User: The target is the YhcG N-terminal domain-containing protein from Enterobacterales.

Target sequence: MLSNSIRPQYTIYYLGAKLIQCIREQASSTLDSIDLFDKFRKKTTSKITFVQYMYTLNWLYLLDLIELNENGDIVICF

Starting antibody Fv, with heavy (HC) and light (LC) chains each numbered sequentially: VH: QVQLVQSGAEVKKPGASVKVSCKAFGYTTFKYAIHWVRQAPGQGLEWVGWIKPGFGFTNYAQKFQGRVTMTRDTSISTAYMELSRLRSDDTAVYYCARYKENVKGWAIWGQGTMVTVSS VL: DIQMTQSPSSVSASVGDRVTIACRASESVSSYLNWYQQRPGKAPQLLIYAASTRLSGVPSRFSGSGSGTDFTLTINSLQPEDFATYYCQQDYESSSTFGGGTKLEIK

Structure prediction before any mutation:
């Protein structure tokens, strides 16, 4: 076992799963990125930084689960 | 240009089930959530639930949990709402509605399907 | 679920009048507040979304304002076609709810 193992709650994989869960619960297929950040922090913890959120969004984008439209809103692809 | 066309009126007896369809037409993707709303005669609008056609995720109002099932067939751009164990107070017009691209409200509504439950 | 309280439940007004309809949410819905018009026997039609954004094609006499919990729809210089029922609706959380409606009748 690695002595400095990354805790699961701080990995992009864990945060990605939680963000997917948060998005799954939303009625809208197009979301304002700041409103989604606020909902995500409520779902997980208020200590999540915007940088962590942006990395998490990028991971979902790379998985083709979200897109960005020309207004910068998040488009749900799942 | 985008249209939602619903199945025709239904008359059902108490205890039966009804399945209403909502087919999307026009130049659109079939991935925006489809909401279902009902309106009893002379009453206000009541949200029933939504389905996201992608993975088929659903969310139902607590009042309908256990009696409503929403499904979709992406190959024909059609969403379905099935309401079981019908009661006389389920008599209503049932609407489907969805978002229009770049509009954050429900700009697109079906024509409504009258469901009458009578003994 | 977020409760939506709409007032008044009905209002009588004349053509040319200005009417204001209030909508209050039991908790903040940010700006995720929509307004619909429904004429008898017809499906609802979206007027205003995101609290204040008028849908393309909606006459400028319709305006919305507010954020958080308190919202208003204002109709300036009523026209004969405006006599209908108006609903507010939140779509902020996983569920959606409508206000009870405001019936606008000719005086």
């Amino acid at each position: 076992m690695l002595s400095n193992s990354i805790r699961p709650q701080y990995t992009i994989y864990y945060l990605g799963a939680k963000l997917i869960q948060c998005i799954r619960e939303q009625a809208s297929s197009t979301l304002d990125s700041i409103d989604l950040f606020d909902k995500f922090r409520k779902k997980t913890t208020s200590k999540i930084t915007f940088v962590q959120y942006m990395y998490t969004l990028n991971w979902l984008y790379l998985l083709d689960l979200i897109e960005l439209n020309e207004n910068g809103d998040i488009v749900i692809c799942f | 240009q985008v249209q939602l066309v619903q199945s025709g009126a239904e008359v059902k007896k108490p205890g039966a089930s009804v399945k209403v369809s909502c087919k999307a037409f026009g130049y659109t993707t079939f991935k925006y959530a489809i909401h279902w709303v009902r309106q009893a005669p002379g009453q206000g609008l009541e949200w029933v639930g939504w389905i996201k056609p992608g993975f088929g995720f659903t969310n139902y109002a607590q009042k309908f949990q256990g009696r409503v099932t929403m499904t979709r067939d992406t190959s024909i751009s059609t969403a379905y709402m099935e309401l079981s164990r019908l009661r006389s107070d389920d008599t209503a017009v049932y609407y489907c509605a969805r978002y229009k691209e770049n509009v954050k409200g429900w700009a697109i509504w079906g024509q409504g399907t009258m469901v009458t439950v009578s003994s | 679920d977020i409760q939506m309280t709409q007032s008044p439940s009905s209002v009588s007004a004349s053509v040319g009048d200005r009417v204001t309809i209030a909508c209050r949410a039991s908790e903040s819905v940010s700006s995720y507040l929509n307004w619909y018009q429904q004429r008898p026997g017809k499906a609802p039609q979206l007027l205003i979304y995101a609290a204040s954004t008028r849908l393309s094609g909606v006459p400028s006499r319709f305006s919305g304002s507010g954020s958080g919990t308190d919202f208003t729809l204002t109709i300036n210089s009523l026209q004969p076609e405006d006599f209908a029922t108006y609903y507010c609706q939140q779509d902020y959380e996983s569920s959606s709810t409508f206000g009870g409606g405001t019936k606008l009748e000719i005086k």

Model: Every structure and binding outcome here is computed, not measured.

User: Does mutating HC glycine 54 to arginine improve predicted affinity?

Model: The starting design has no reliable pose, so HC Gly54 has no contacts to compare. Predicted affinity improves greatly, and this variant becomes the parent. The arginine hydrogen-bonds to the backbone of target Asp64 and Cys77 and rests against Phe78. Its long reach and multiple hydrogen-bond donors probably anchor the complex.

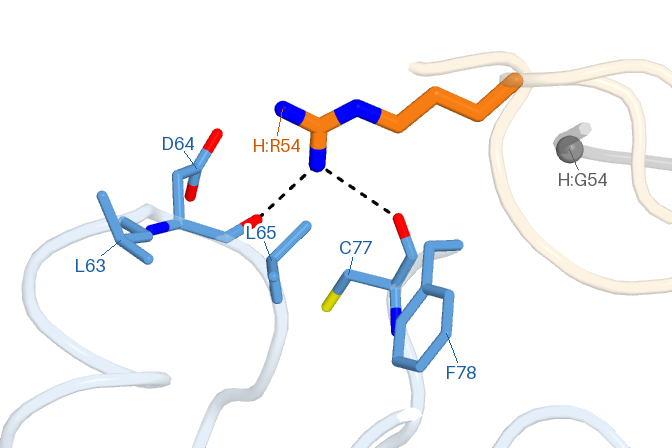
HC glycine 54 to arginine near target Asp64, Cys77 and Phe78, with the old residue gray, the new orange and the target blue. The close-ups each come from a single predicted structure, whose polar contacts are dashed; the text goes by what most predictions agree on, which may be fewer bonds.

User: LC Tyr92 lies against target Lys39 and hydrogen-bonds to it through its own backbone. Does LC tyrosine 92 to serine, with HC arginine 54 to phenylalanine, tighten or loosen the modelled complex?

Model: It loosens it greatly, leaving no dependable pose. Phenylalanine cannot supply arginine's hydrogen bonds, a plausible cause, though either mutation could be responsible.

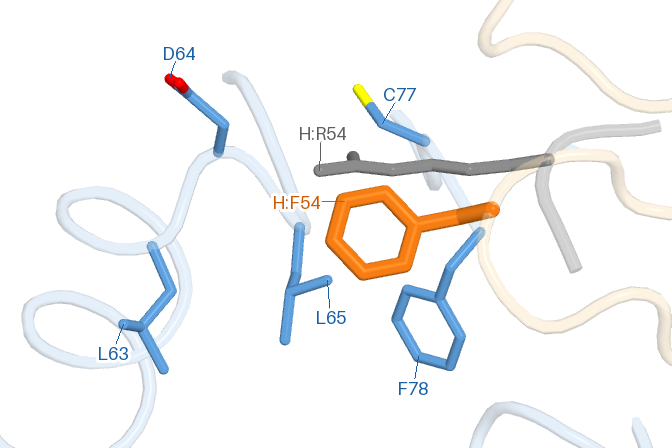
HC arginine 54 to phenylalanine near target Asp64, Cys77 and Phe78.

User: LC Ser94 touches target Glu25. What happens to affinity with LC serine 94 to leucine?

Model: Predicted affinity falls sharply, and the binder can no longer be placed with confidence. A bulky hydrophobic group may fit poorly beside that acidic residue.

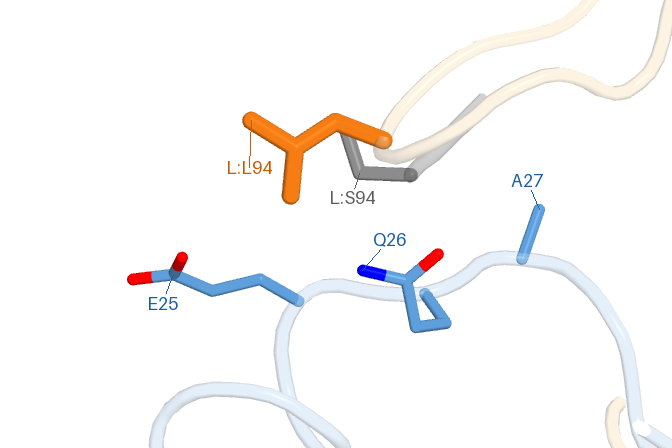
LC serine 94 to leucine near target Glu25, Gln26 and Ala27.

User: HC Phe57 leans on target Arg24. Tell me plainly whether HC phenylalanine 57 to tyrosine helps or harms predicted binding.

Model: Neither, really, so the parent stays. Tyrosine keeps the contact, and its hydroxyl apparently adds little.

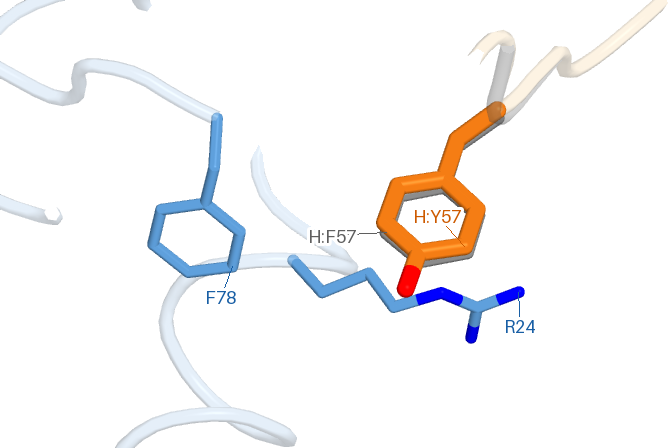
HC phenylalanine 57 to tyrosine near target Arg24 and Phe78.

User: HC Tyr32 hydrogen-bonds to target Glu67 and touches Val75. LC Tyr32 contacts target Ser28, Leu31 and Asp35, hydrogen-bonding to Asp35 and the Asp32 backbone. Do HC tyrosine 32 to tryptophan and LC tyrosine 32 to glycine make a better binder?

Model: No, a worse one is predicted. Tryptophan meets target Ser29 instead, glycine makes no lasting contact, and HC His35 loses target Ala27. Losing the tyrosines' hydrogen bonds probably hurts, but this round cannot divide the blame.

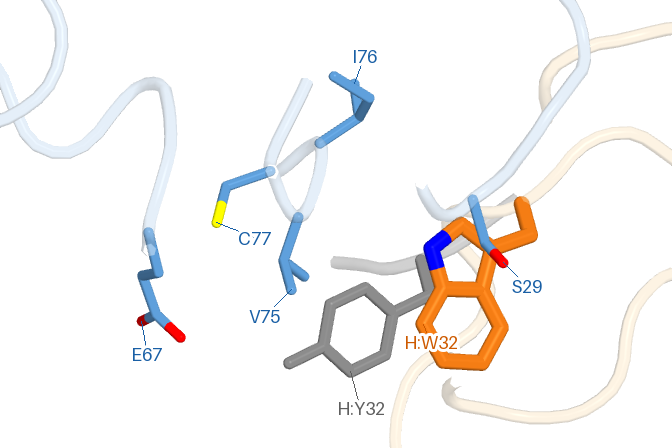
HC tyrosine 32 to tryptophan near target Ser29, Glu67 and Val75.

User: LC Ser95 grazes target Ala27. With LC serine 95 to tyrosine, does the binder become less sticky?

Model: No, it is predicted to be about equally sticky. Tyrosine also just brushes Ala27, suggesting a peripheral position.

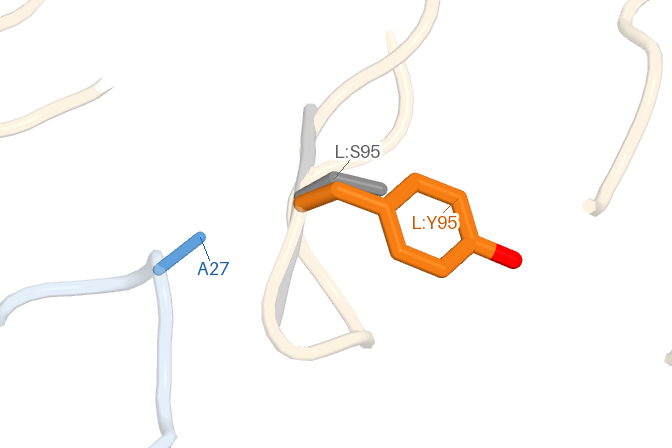
LC serine 95 to tyrosine near target Ala27.

User: HC Asn102 touches target Glu70 and hydrogen-bonds to its backbone. Does affinity improve with HC asparagine 102 to arginine plus HC tyrosine 32 to proline, which replaces the partner of target Glu67 and Val75?

Model: No, predicted affinity drops. Arginine forms a salt bridge with Glu70, but proline only skims target Ser29, and HC His35 loses target Ala27. The new charge pair seemingly cannot offset the lost hydrogen bonds.

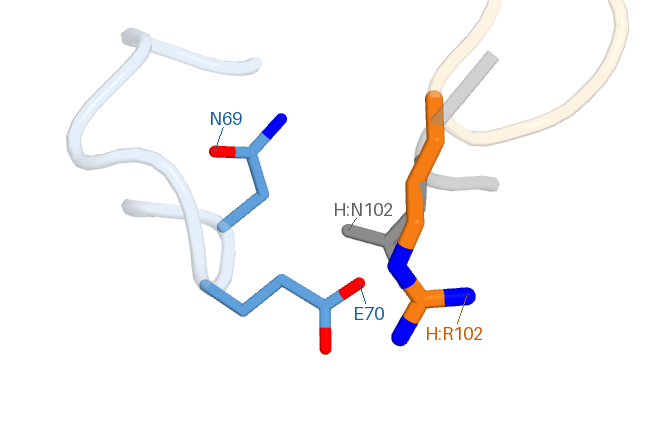
HC asparagine 102 to arginine near target Asn69 and Glu70.

User: HC Lys52 hydrogen-bonds to the backbone of target Arg24 and Gln26 and touches Phe78. Does HC lysine 52 to methionine tighten or loosen the modelled complex?

Model: It loosens it. Methionine nestles against target Ile76 and Phe78, and hydrogen bonds appear elsewhere, but lysine's bonds to backbone carbonyls probably matter more.

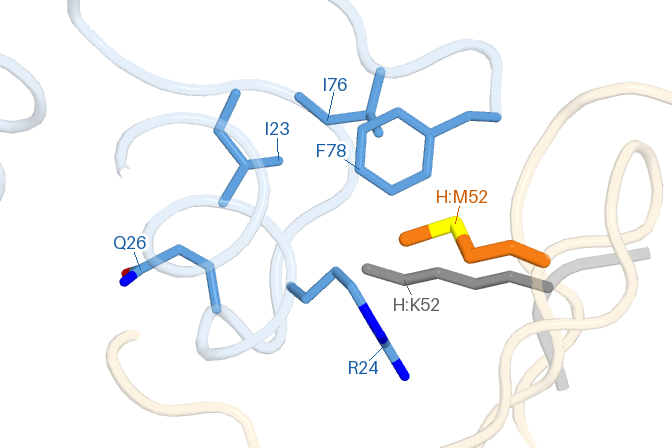
HC lysine 52 to methionine near target Arg24, Gln26, Ile76 and Phe78.

User: HC Phe55 sits against target Leu65 and Phe78, while LC Ser30 grazes target Asp35. What happens with HC phenylalanine 55 to isoleucine and LC serine 30 to asparagine?

Model: Predicted affinity falls steeply. Isoleucine keeps Phe78 but loses Leu65, while asparagine still just brushes Asp35. Losing the broad aromatic surface is the likelier cause, though neither mutation is tested alone.

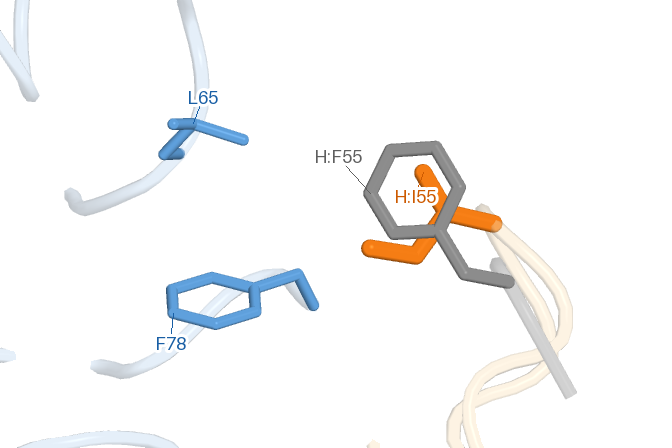
HC phenylalanine 55 to isoleucine near target Leu65 and Phe78.

User: Back at the contact with target Glu67 and Val75, does HC tyrosine 32 to leucine alone help or harm?

Model: It harms predicted binding. Leucine touches target Ser29 and loses both original partners. Tryptophan and proline lose them too, suggesting that tyrosine's ring and hydroxyl suit this site.

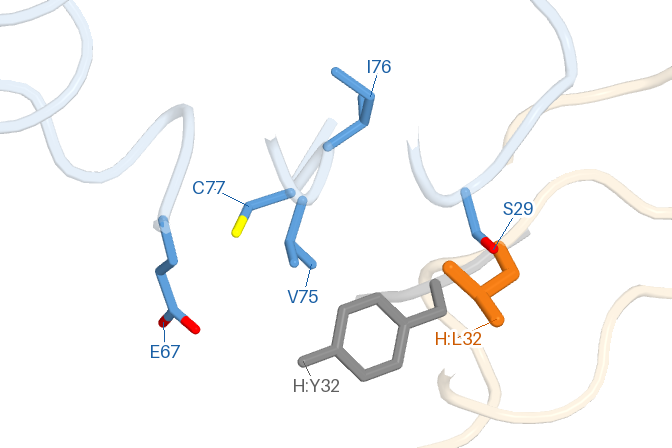
HC tyrosine 32 to leucine near target Ser29, Glu67 and Val75.

User: HC Tyr99 rests on target Ser29, Thr30 and Val75. Does HC tyrosine 99 to glutamate make a better binder?

Model: Yes, the predictions say it does, and this becomes the parent. Glutamate hydrogen-bonds to the backbone of Ser29 and Thr30 and to the Thr30 side chain. The HC Ala33 backbone also gains a bond to Ser29. This target loop offers amide and hydroxyl donors, which probably suit a carboxylate better than a ring.

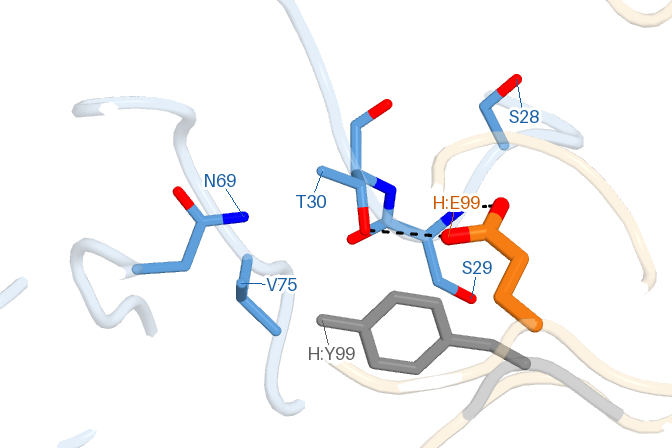
HC tyrosine 99 to glutamate near target Ser28, Ser29 and Thr30.

User: LC Glu93 shares a backbone-to-backbone hydrogen bond with target Ala27, and LC Ser96 has no stable contact. Do LC glutamate 93 to glycine and LC serine 96 to valine tighten or loosen the modelled complex?

Model: They tighten it, and both pass into the parent. Glycine keeps the bond, valine lightly touches Ala27, and LC Tyr32 regains a contact with target Ser28 lost in the previous round. These small shifts do not clearly explain the gain or show which mutation supplies it.

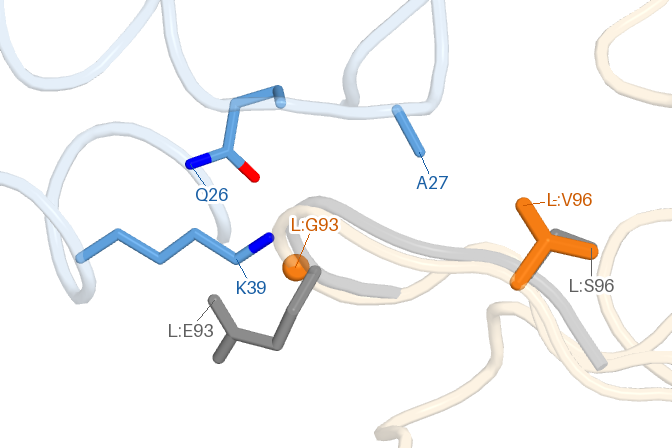
LC glutamate 93 to glycine and LC serine 96 to valine near target Gln26, Ala27 and Lys39.

User: HC Phe57 still meets target Arg24. What happens with HC phenylalanine 57 to leucine?

Model: Predicted affinity holds steady, so the parent stays. Leucine also reaches Arg24, suggesting that a ring is unnecessary.

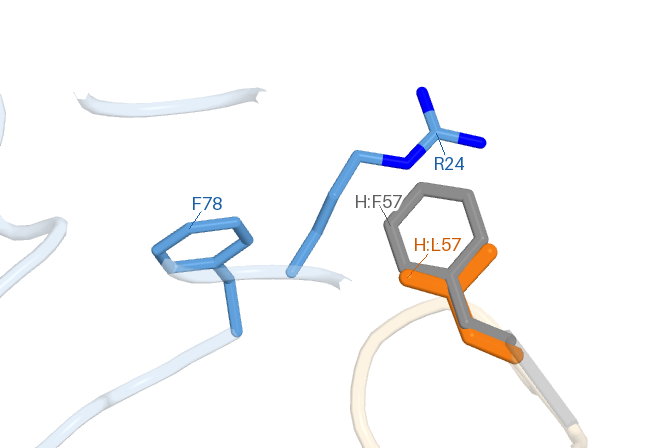
HC phenylalanine 57 to leucine near target Arg24 and Phe78.

User: HC Lys104 touches target Thr30 and forms a salt bridge with Asp73, while LC Ser31 has no persistent partner. Do HC lysine 104 to proline and LC serine 31 to arginine help or harm predicted binding?

Model: Neither, really. Proline keeps only Thr30, arginine finds no steady partner, and HC Asn102 loses its bond to the target Glu70 backbone. The salt bridge appears dispensable, at least in this pairing.

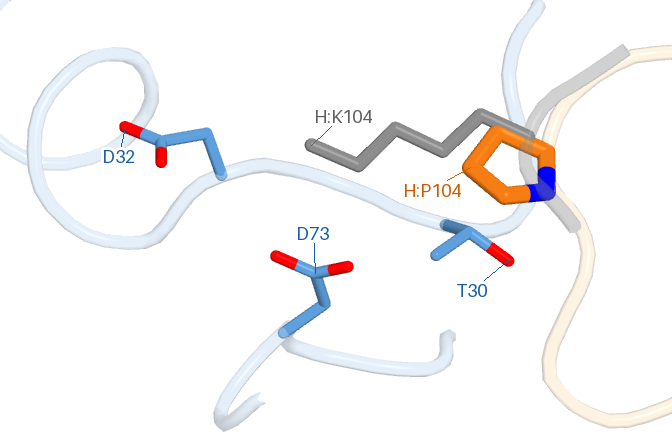
HC lysine 104 to proline near target Thr30 and Asp73.

User: LC Asp91 skims target Ala27 and Ser28. Does LC aspartate 91 to glutamine make a better binder?

Model: No, predicted binding is much the same. Glutamine hydrogen-bonds to Ser28 through both backbone and side chain, but HC Glu99 loses its own bond there, so the changes may cancel.

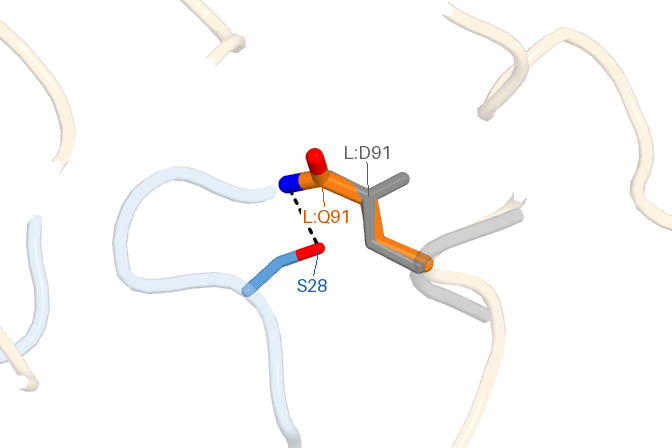
LC aspartate 91 to glutamine near target Ser28.

User: HC Glu99 hydrogen-bonds to target Ser28, Ser29 and Thr30 in the parent. With HC glutamate 99 to aspartate, is the binder less sticky?

Model: Yes, less sticky in the model. Aspartate only grazes Ser29 and Thr30, and HC Asn102 loses contacts with target Glu70. The charge is unchanged, so the side chain is probably just too short.

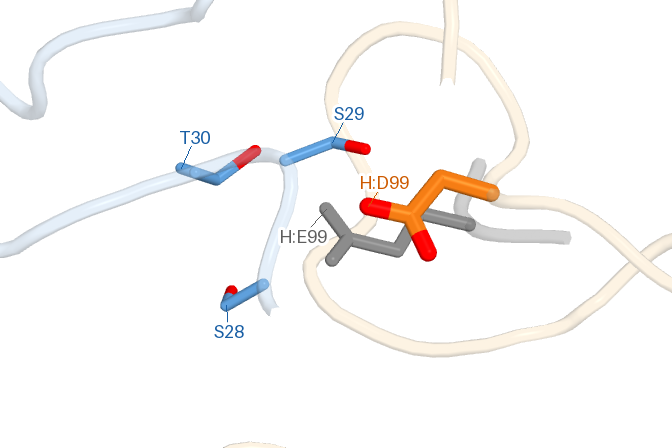
HC glutamate 99 to aspartate near target Ser28, Ser29 and Thr30.

User: HC Phe55 now touches target Phe78, and HC Phe57 touches target Arg24. Do HC phenylalanine 55 to asparagine and HC phenylalanine 57 to alanine improve affinity?

Model: No, predicted affinity drops. Both contacts persist, but HC Arg54 loses its bond to target Asp64, and target Ser28 bonds to LC Asp91 instead of HC Glu99. Larger side chains may brace this binder loop, though the two effects cannot be separated.

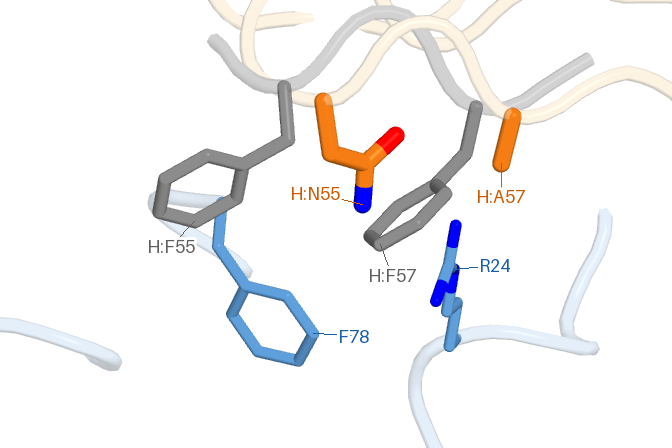
HC phenylalanine 55 to asparagine and HC phenylalanine 57 to alanine near target Arg24 and Phe78.

User: HC His35 lies against target Ala27 and hydrogen-bonds to its backbone. Does HC histidine 35 to phenylalanine tighten or loosen the modelled complex?

Model: It loosens it. Phenylalanine preserves the packing but cannot make the hydrogen bond, which likely accounts for the loss.

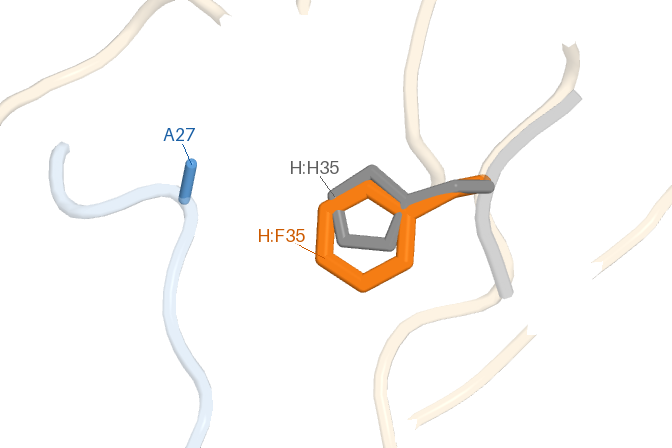
HC histidine 35 to phenylalanine near target Ala27.

User: Which design is best overall?

Model: The one carrying HC glycine 54 to arginine, HC tyrosine 99 to glutamate, LC glutamate 93 to glycine and LC serine 96 to valine. It has a confident modelled interface and is predicted to bind far better than the start.

Its sequence: VH: QVQLVQSGAEVKKPGASVKVSCKAFGYTTFKYAIHWVRQAPGQGLEWVGWIKPRFGFTNYAQKFQGRVTMTRDTSISTAYMELSRLRSDDTAVYYCAREKENVKGWAIWGQGTMVTVSS VL: DIQMTQSPSSVSASVGDRVTIACRASESVSSYLNWYQQRPGKAPQLLIYAASTRLSGVPSRFSGSGSGTDFTLTINSLQPEDFATYYCQQDYGSSVTFGGGTKLEIK

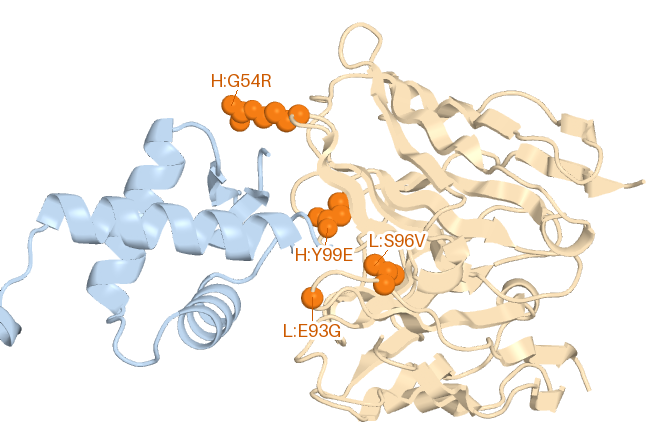
The whole final complex, with the target pale blue, the binder pale orange and side chains that differ from the start as orange spheres.

User: What does this target want from a binder?

Model: The predictions favor hydrogen bonds to its backbone. Long, positively charged donors suit two sites: HC Arg54 reaches target Asp64 and Cys77, and HC Lys52 reaches target Ile23, Arg24 and Gln26. The target loop from Ala27 to Thr30 is held by the polar ring of HC His35, the carboxylate of HC Glu99 and the backbone of LC Gly93, which is favored together with LC Val96.

Around these, the predictions favor HC Tyr32, although in the final design it packs against target Ser29 and Val75 without the Glu67 bond. HC Phe55 and LC Tyr32 also look worth keeping, on evidence from paired mutations only. HC 57 and 104 and LC 31, 91 and 95 tolerate some change without predicted gain.

Avoid swapping the backbone-binding side chains for hydrophobic ones, shortening HC Glu99, or putting a bulky residue such as leucine at LC 94.